Q: How does an antibody grip a surface made largely of loops, where charged side chains and exposed backbone sit among small hydrophobic patches? That is the problem at this site on a biotin/lipoyl-containing protein from Phytoplasma.

The target sequence is: MVELRFTDIGEGVNEGEITRIFYTEGKEVNEGVDLIEVETDKATVPISSPITGKIIKIFVKEGDKVEVGDLLLTIE

The starting Fv, numbered sequentially along each chain, is: VH: QVQLVESGGGVVQPGRSLRLSCAASGFTFSNYGMHWIRQSPGKGLEWVAIILFRTNRKYYADSVKGRFTISRDNSKNTLYLQMNSLRAEDTAVYYCAKNTEPIPGDHPRMDVWGQGTTVTVSS VL: DIQMTQSPSTLSTSVGDRVTITCRASQSINDYLAWYQQKPGKAPKLLIYKASTLQSGVPSRFSGSGSGTEFTLTISSLQPDDFATYYCQQLLDSWTFGQGTKLEIK

A: All structures and binding effects here are computed, and no binder has been made or tested. At the start, the heavy chain meets the target around E31, P46, I51 and T52, while the light chain lies along target Y23 and the stretch from K27 to D34.

Q: What is the expected effect of heavy Y59→K with heavy P104→D?

A: They are expected to diminish binding greatly. Heavy Y59, in CDR-H2, rests against target T52 and hydrogen-bonds to its backbone, while heavy P104, in CDR-H3, lies on target P46. With charges replacing both, the candidate cannot be placed reliably, and neither edit can be blamed alone.

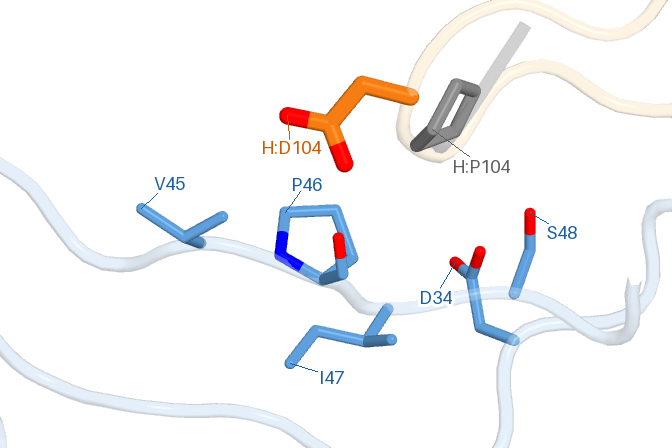
Heavy P104→D is laid onto the earlier pose, with the old side chain gray, the new one orange and target residues including D34 and P46 blue. Here and below, any dashes link polar atoms that lie close in one sampled model; the text counts only contacts that most of the models share.

Q: Do heavy P102→N and light N30→W improve recognition of the target?

A: No, predicted recognition worsens. Heavy N102 keeps the proline's contact with target E31 and adds a hydrogen bond to target S48. In CDR-L1, tryptophan trades a hydrogen bond to target Y23 for packing against target R20, F22 and Y23. The lost bond or the lost proline rigidity may outweigh these gains.

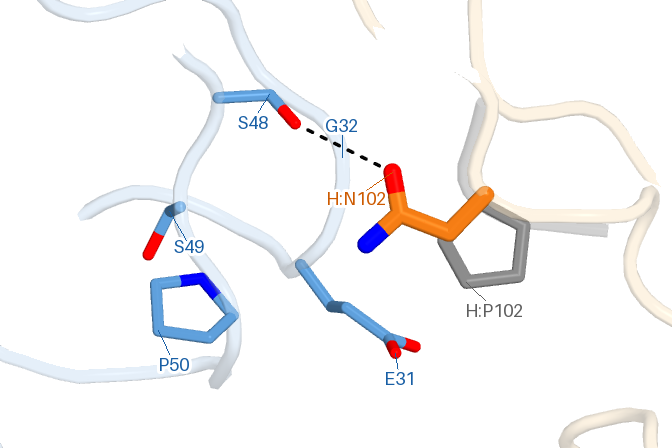
Heavy P102→N is shown near target E31 and S48.

Q: Do heavy Y59→N and light Q27→R hurt binding?

A: Yes, they are predicted to hurt it badly, and the binding geometry becomes uncertain. The tyrosine on target T52 is gone, and light Q27, which hydrogen-bonds to target K27, becomes a positive residue that might repel it.

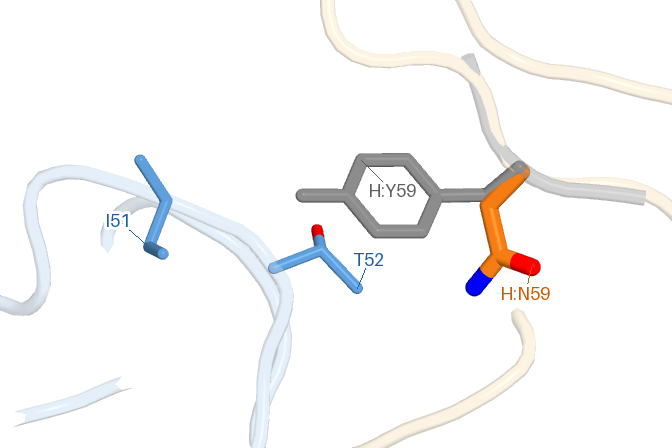
Heavy Y59→N is shown beside target I51 and T52.

Q: What would you anticipate from heavy G33→N with light S94→G?

A: A predicted improvement, making this the best design so far. In CDR-H1, asparagine hydrogen-bonds to target E31, where glycine has no lasting contact. Light G94, in CDR-L3, keeps the backbone bond to target N30. Meanwhile, heavy L52 and P102 stop packing against target I51 and E31 respectively, and light D93 now sits near the like charge of target E28. The new bond plausibly helps, but neither edit is isolated.

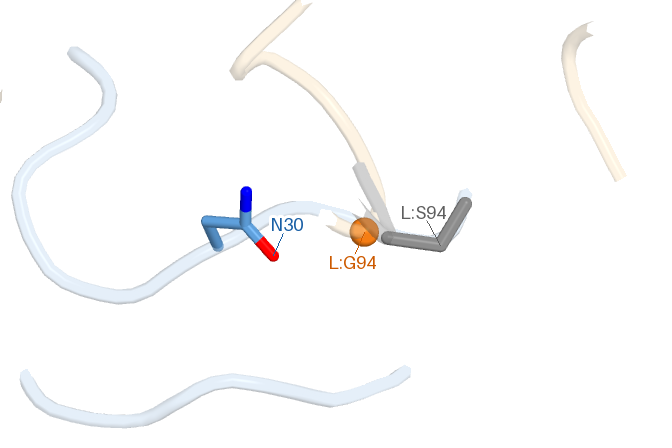
Light S94→G is shown beside target N30.

Q: With those two carried forward, what should heavy Y59→T do?

A: It is expected to diminish binding greatly. Threonine makes no stable contact, so both the packing and the hydrogen bond at target T52 disappear. It has a hydroxyl, but probably lacks tyrosine's reach.

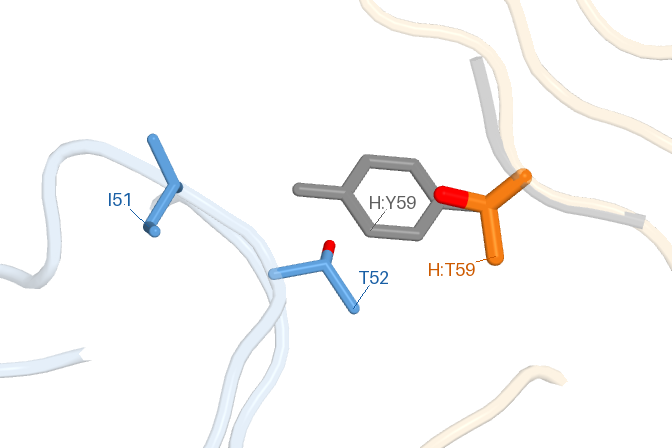
Heavy Y59→T is shown with target I51 and T52.

Q: Is recognition better with heavy P108→R and light G94→N?

A: No, it is predicted to be far worse. Heavy P108 lies against target G32, and the backbone of light G94 bonds to target N30. The candidate has no dependable pose, so its contacts cannot explain the loss.

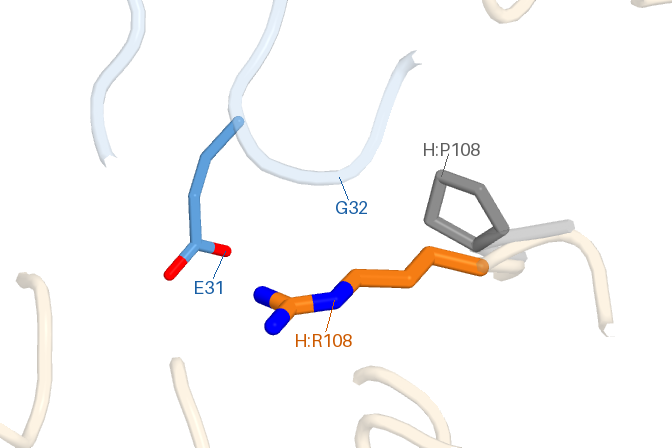
Heavy P108→R is laid onto the earlier pose near target E31 and G32.

Q: Does binding suffer with light Y32→K and light D93→R?

A: Yes, severely, in the prediction. Light Y32 covers target V33 and hydrogen-bonds to the backbone of target D34. Arginine could in principle suit target E28 better than aspartate does, so losing the tyrosine may be the cost, but the new contacts are uncertain.

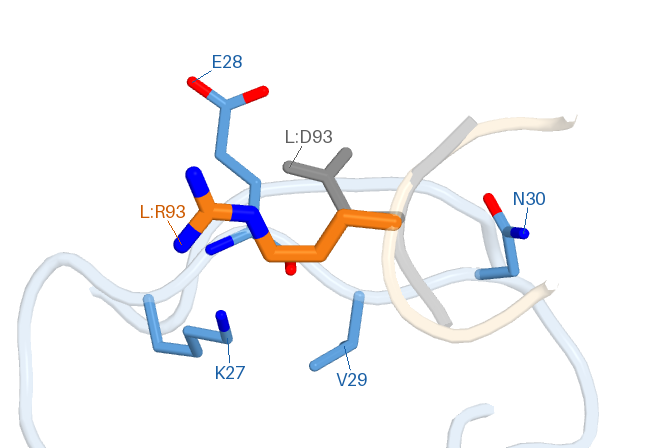
Light D93→R is laid onto the earlier pose near target K27 and E28.

Q: What would you expect from light Y32→L alone?

A: A decline in predicted binding. Leucine still touches target V33 but cannot bond to the backbone of target D34, and light L92 loses its own contact with that valine. Hydrophobic contact alone seems insufficient here.

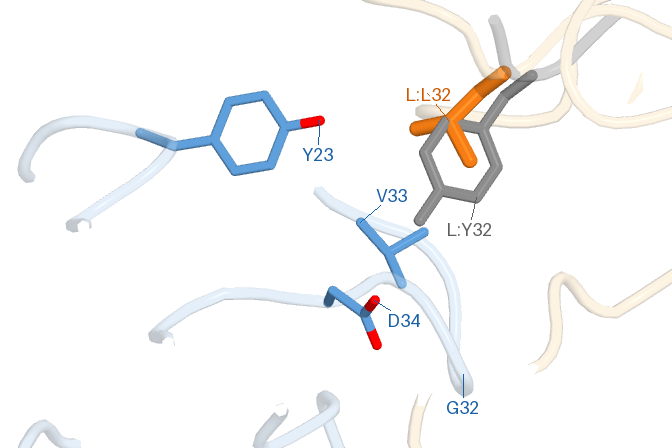
Light Y32→L is shown with target V33 and D34.

Q: What is the expected effect of heavy N33→Y with heavy P102→Y?

A: Much weaker binding is expected. Heavy N33 bonds to target E31, which heavy P102 only grazes. Two large rings may crowd that spot, though no reliable pose shows this.

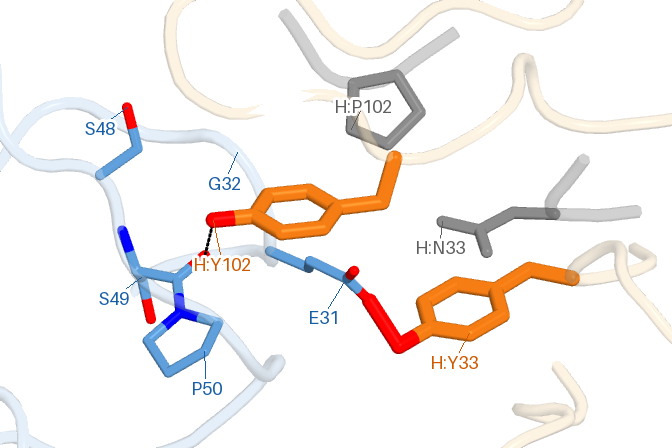
Heavy P102→Y and N33→Y are shown around target E31, S48 and P50.

Q: Does light Y32→F confer better recognition?

A: No, predicted recognition worsens sharply, leaving no trustworthy pose. Phenylalanine keeps the ring that covers target V33 but lacks the hydroxyl, suggesting that the bond to target D34 matters. The contacts do not explain why it fares worse than leucine.

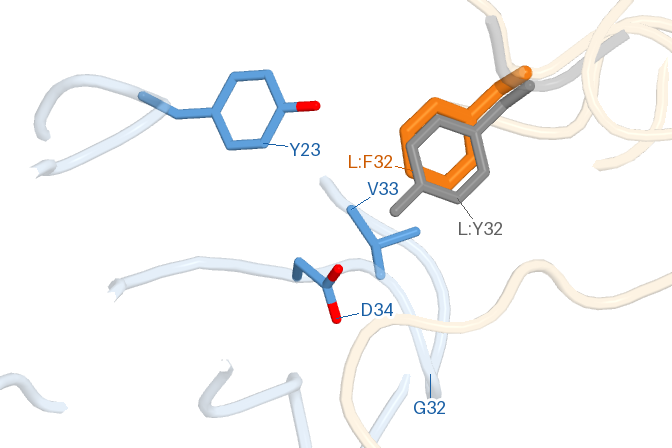
Light Y32→F is laid onto the earlier pose beside target V33 and D34.

Q: Do heavy N33→G and light Y32→E hurt?

A: Yes, modelled binding falls steeply, and the binder's placement is unclear. The edits remove the side chains that bond to target E31 and D34, and the new glutamate might also repel that aspartate.

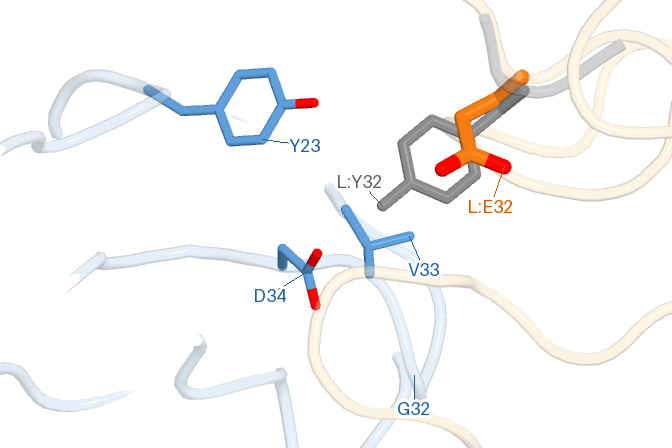
Light Y32→E is laid onto the earlier pose near target V33 and D34.

Q: What outcome would you anticipate for light D93→S?

A: Better predicted binding, and the edit joins the best design so far. Aspartate presses a negative charge against target E28, whereas serine hydrogen-bonds to that residue's backbone. The gain probably comes from exchanging repulsion for a small, neutral partner.

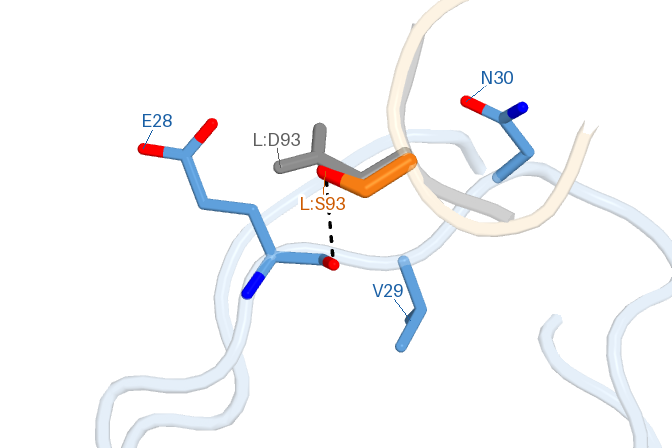
Light D93→S is shown with target E28, V29 and N30.

Q: How should heavy N33→H with heavy R57→G affect binding?

A: They are expected to weaken it greatly. Histidine keeps the hydrogen bond to target E31 and also leans on it, but glycine gives up the contact that heavy R57, in CDR-H2, makes with target I51. That loss is a plausible cause, although histidine may contribute.

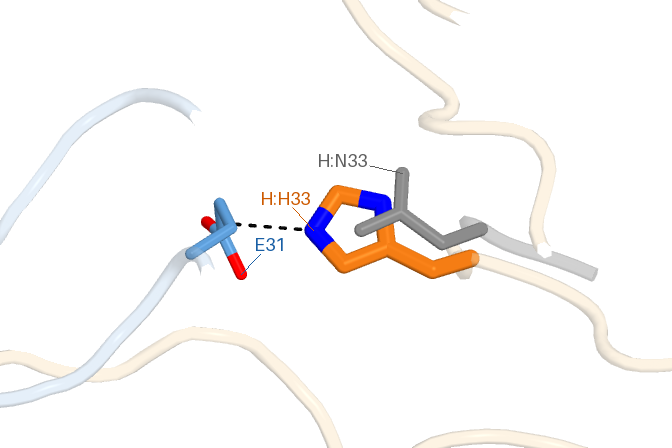
Heavy N33→H is shown beside target E31.

Q: Do light L91→M and light S93→D improve recognition?

A: No, computed recognition worsens. Methionine preserves the backbone bond to target N30, but aspartate again sets a like charge by target E28 in place of serine's bond. Light W95 also loses contact with target T52. Undoing the serine edit could account for the decline.

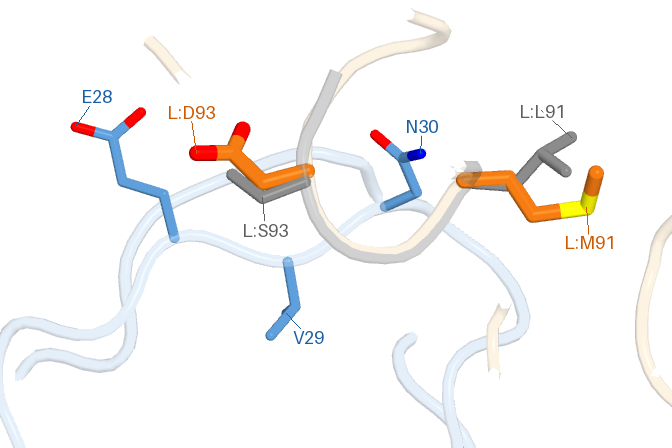
Light S93→D and L91→M are shown along target E28, V29 and N30.

Q: Does heavy R57→S hurt binding?

A: Yes, it is predicted to. Serine does not keep arginine's contact with target I51, and light W95 comes away from target T52. Arginine's long chain probably serves as a packing surface here.

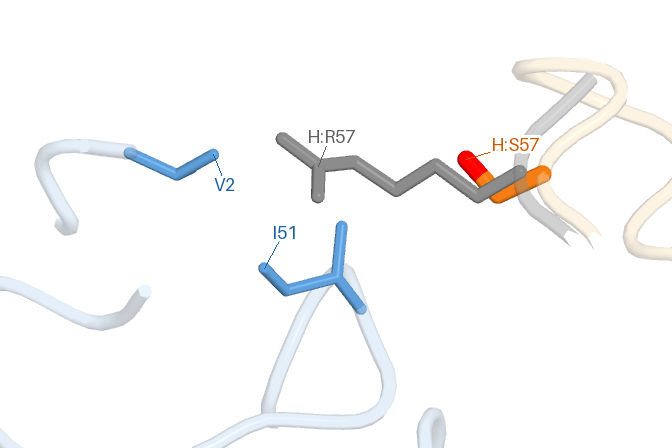
Heavy R57→S is shown with target V2 and I51.

Q: What would you expect from heavy P104→I with light Y32→F?

A: A large predicted decline, with no clear bound arrangement. Isoleucine replaces the proline on target P46, and the hydroxyl that bonds to target D34 is gone again. Phenylalanine already fares badly alone, so this says little about isoleucine.

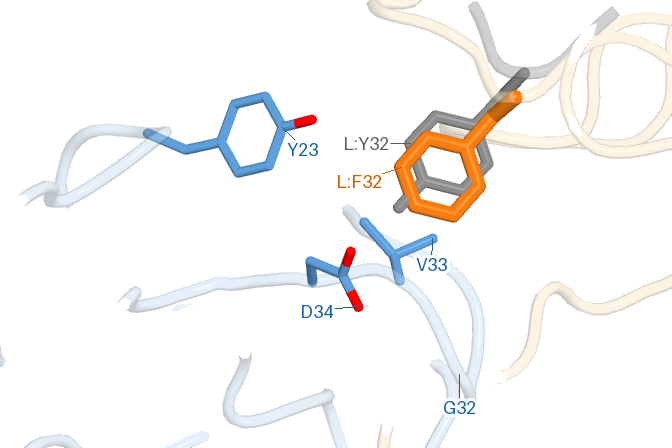
Light Y32→F is shown near target Y23, V33 and D34.

Q: What is the expected effect of heavy P108→R with light L92→F?

A: They are expected to enhance binding, and both enter the best design so far. Where proline now only brushes target E31 and G32, arginine forms a salt bridge to the first and packs against the second. Light F92 keeps leucine's contacts with target Y23, V33 and the N30 backbone, and adds target K27 and V29. Two hydrogen bonds are lost, from heavy G105 to target D34 and from light Q27 to target K27.

Neither edit earns the credit alone. The same arginine fares badly alongside light G94→N, which suggests that either that asparagine or the earlier background is unsuitable.

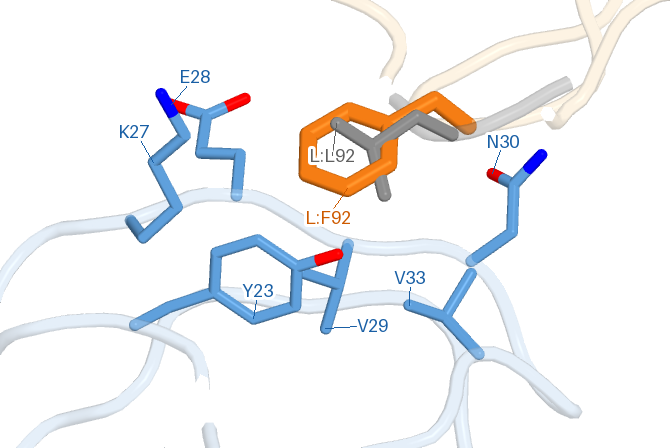
Light L92→F is shown among target Y23, K27, V29 and V33.

Q: Does heavy Y59→R improve recognition?

A: No, predicted recognition worsens. Arginine still lies against target T52, and heavy L52 regains contact with target I51, but the hydrogen bond to the target backbone is lost. Length alone apparently cannot replace tyrosine.

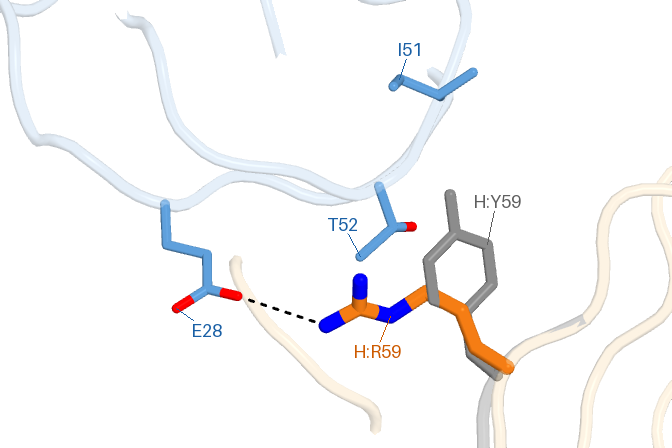
Heavy Y59→R is shown with target E28, I51 and T52.

Q: Which design is best overall?

A: The one carrying heavy G33→N and P108→R with light L92→F, D93→S and S94→G. It is predicted to bind far better than the start, with a confidently modelled interface.

Its sequence is: VH: QVQLVESGGGVVQPGRSLRLSCAASGFTFSNYNMHWIRQSPGKGLEWVAIILFRTNRKYYADSVKGRFTISRDNSKNTLYLQMNSLRAEDTAVYYCAKNTEPIPGDHRRMDVWGQGTTVTVSS VL: DIQMTQSPSTLSTSVGDRVTITCRASQSINDYLAWYQQKPGKAPKLLIYKASTLQSGVPSRFSGSGSGTEFTLTISSLQPDDFATYYCQQLFSGWTFGQGTKLEIK

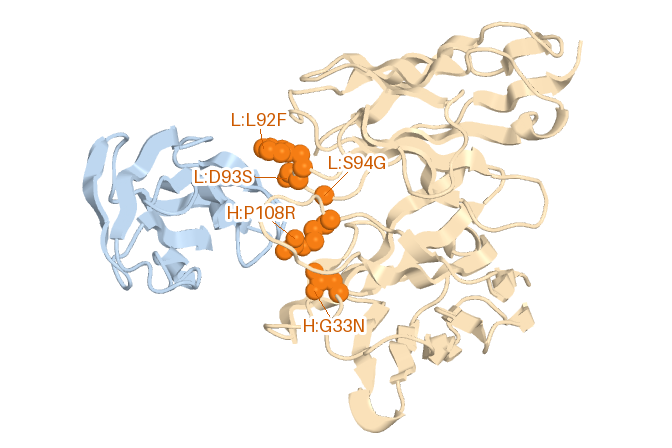
The final complex shows the target in pale blue and the binder in pale orange, with side chains that differ from the start as orange spheres.

Q: What does this target want from a binder?

A: The predictions favor tyrosines at heavy 59 and light 32, each combining packing with a hydrogen bond to target backbone, and a long side chain such as heavy R57 against target I51. CDR-L3 holds target N30 through the backbone of light 91, 92 and 94, with light W95 packed alongside and a small, neutral serine at light 93 facing target E28.

On the evidence of paired edits, they also favor asparagine at heavy 33 and arginine at heavy 108 around target E31, phenylalanine at light 92 over target Y23, V29 and V33, and glycine at light 94. They disfavor replacing either tyrosine, shortening heavy 57, placing a negative charge beside target E28, and putting bulky rings at heavy 33 and 102 together.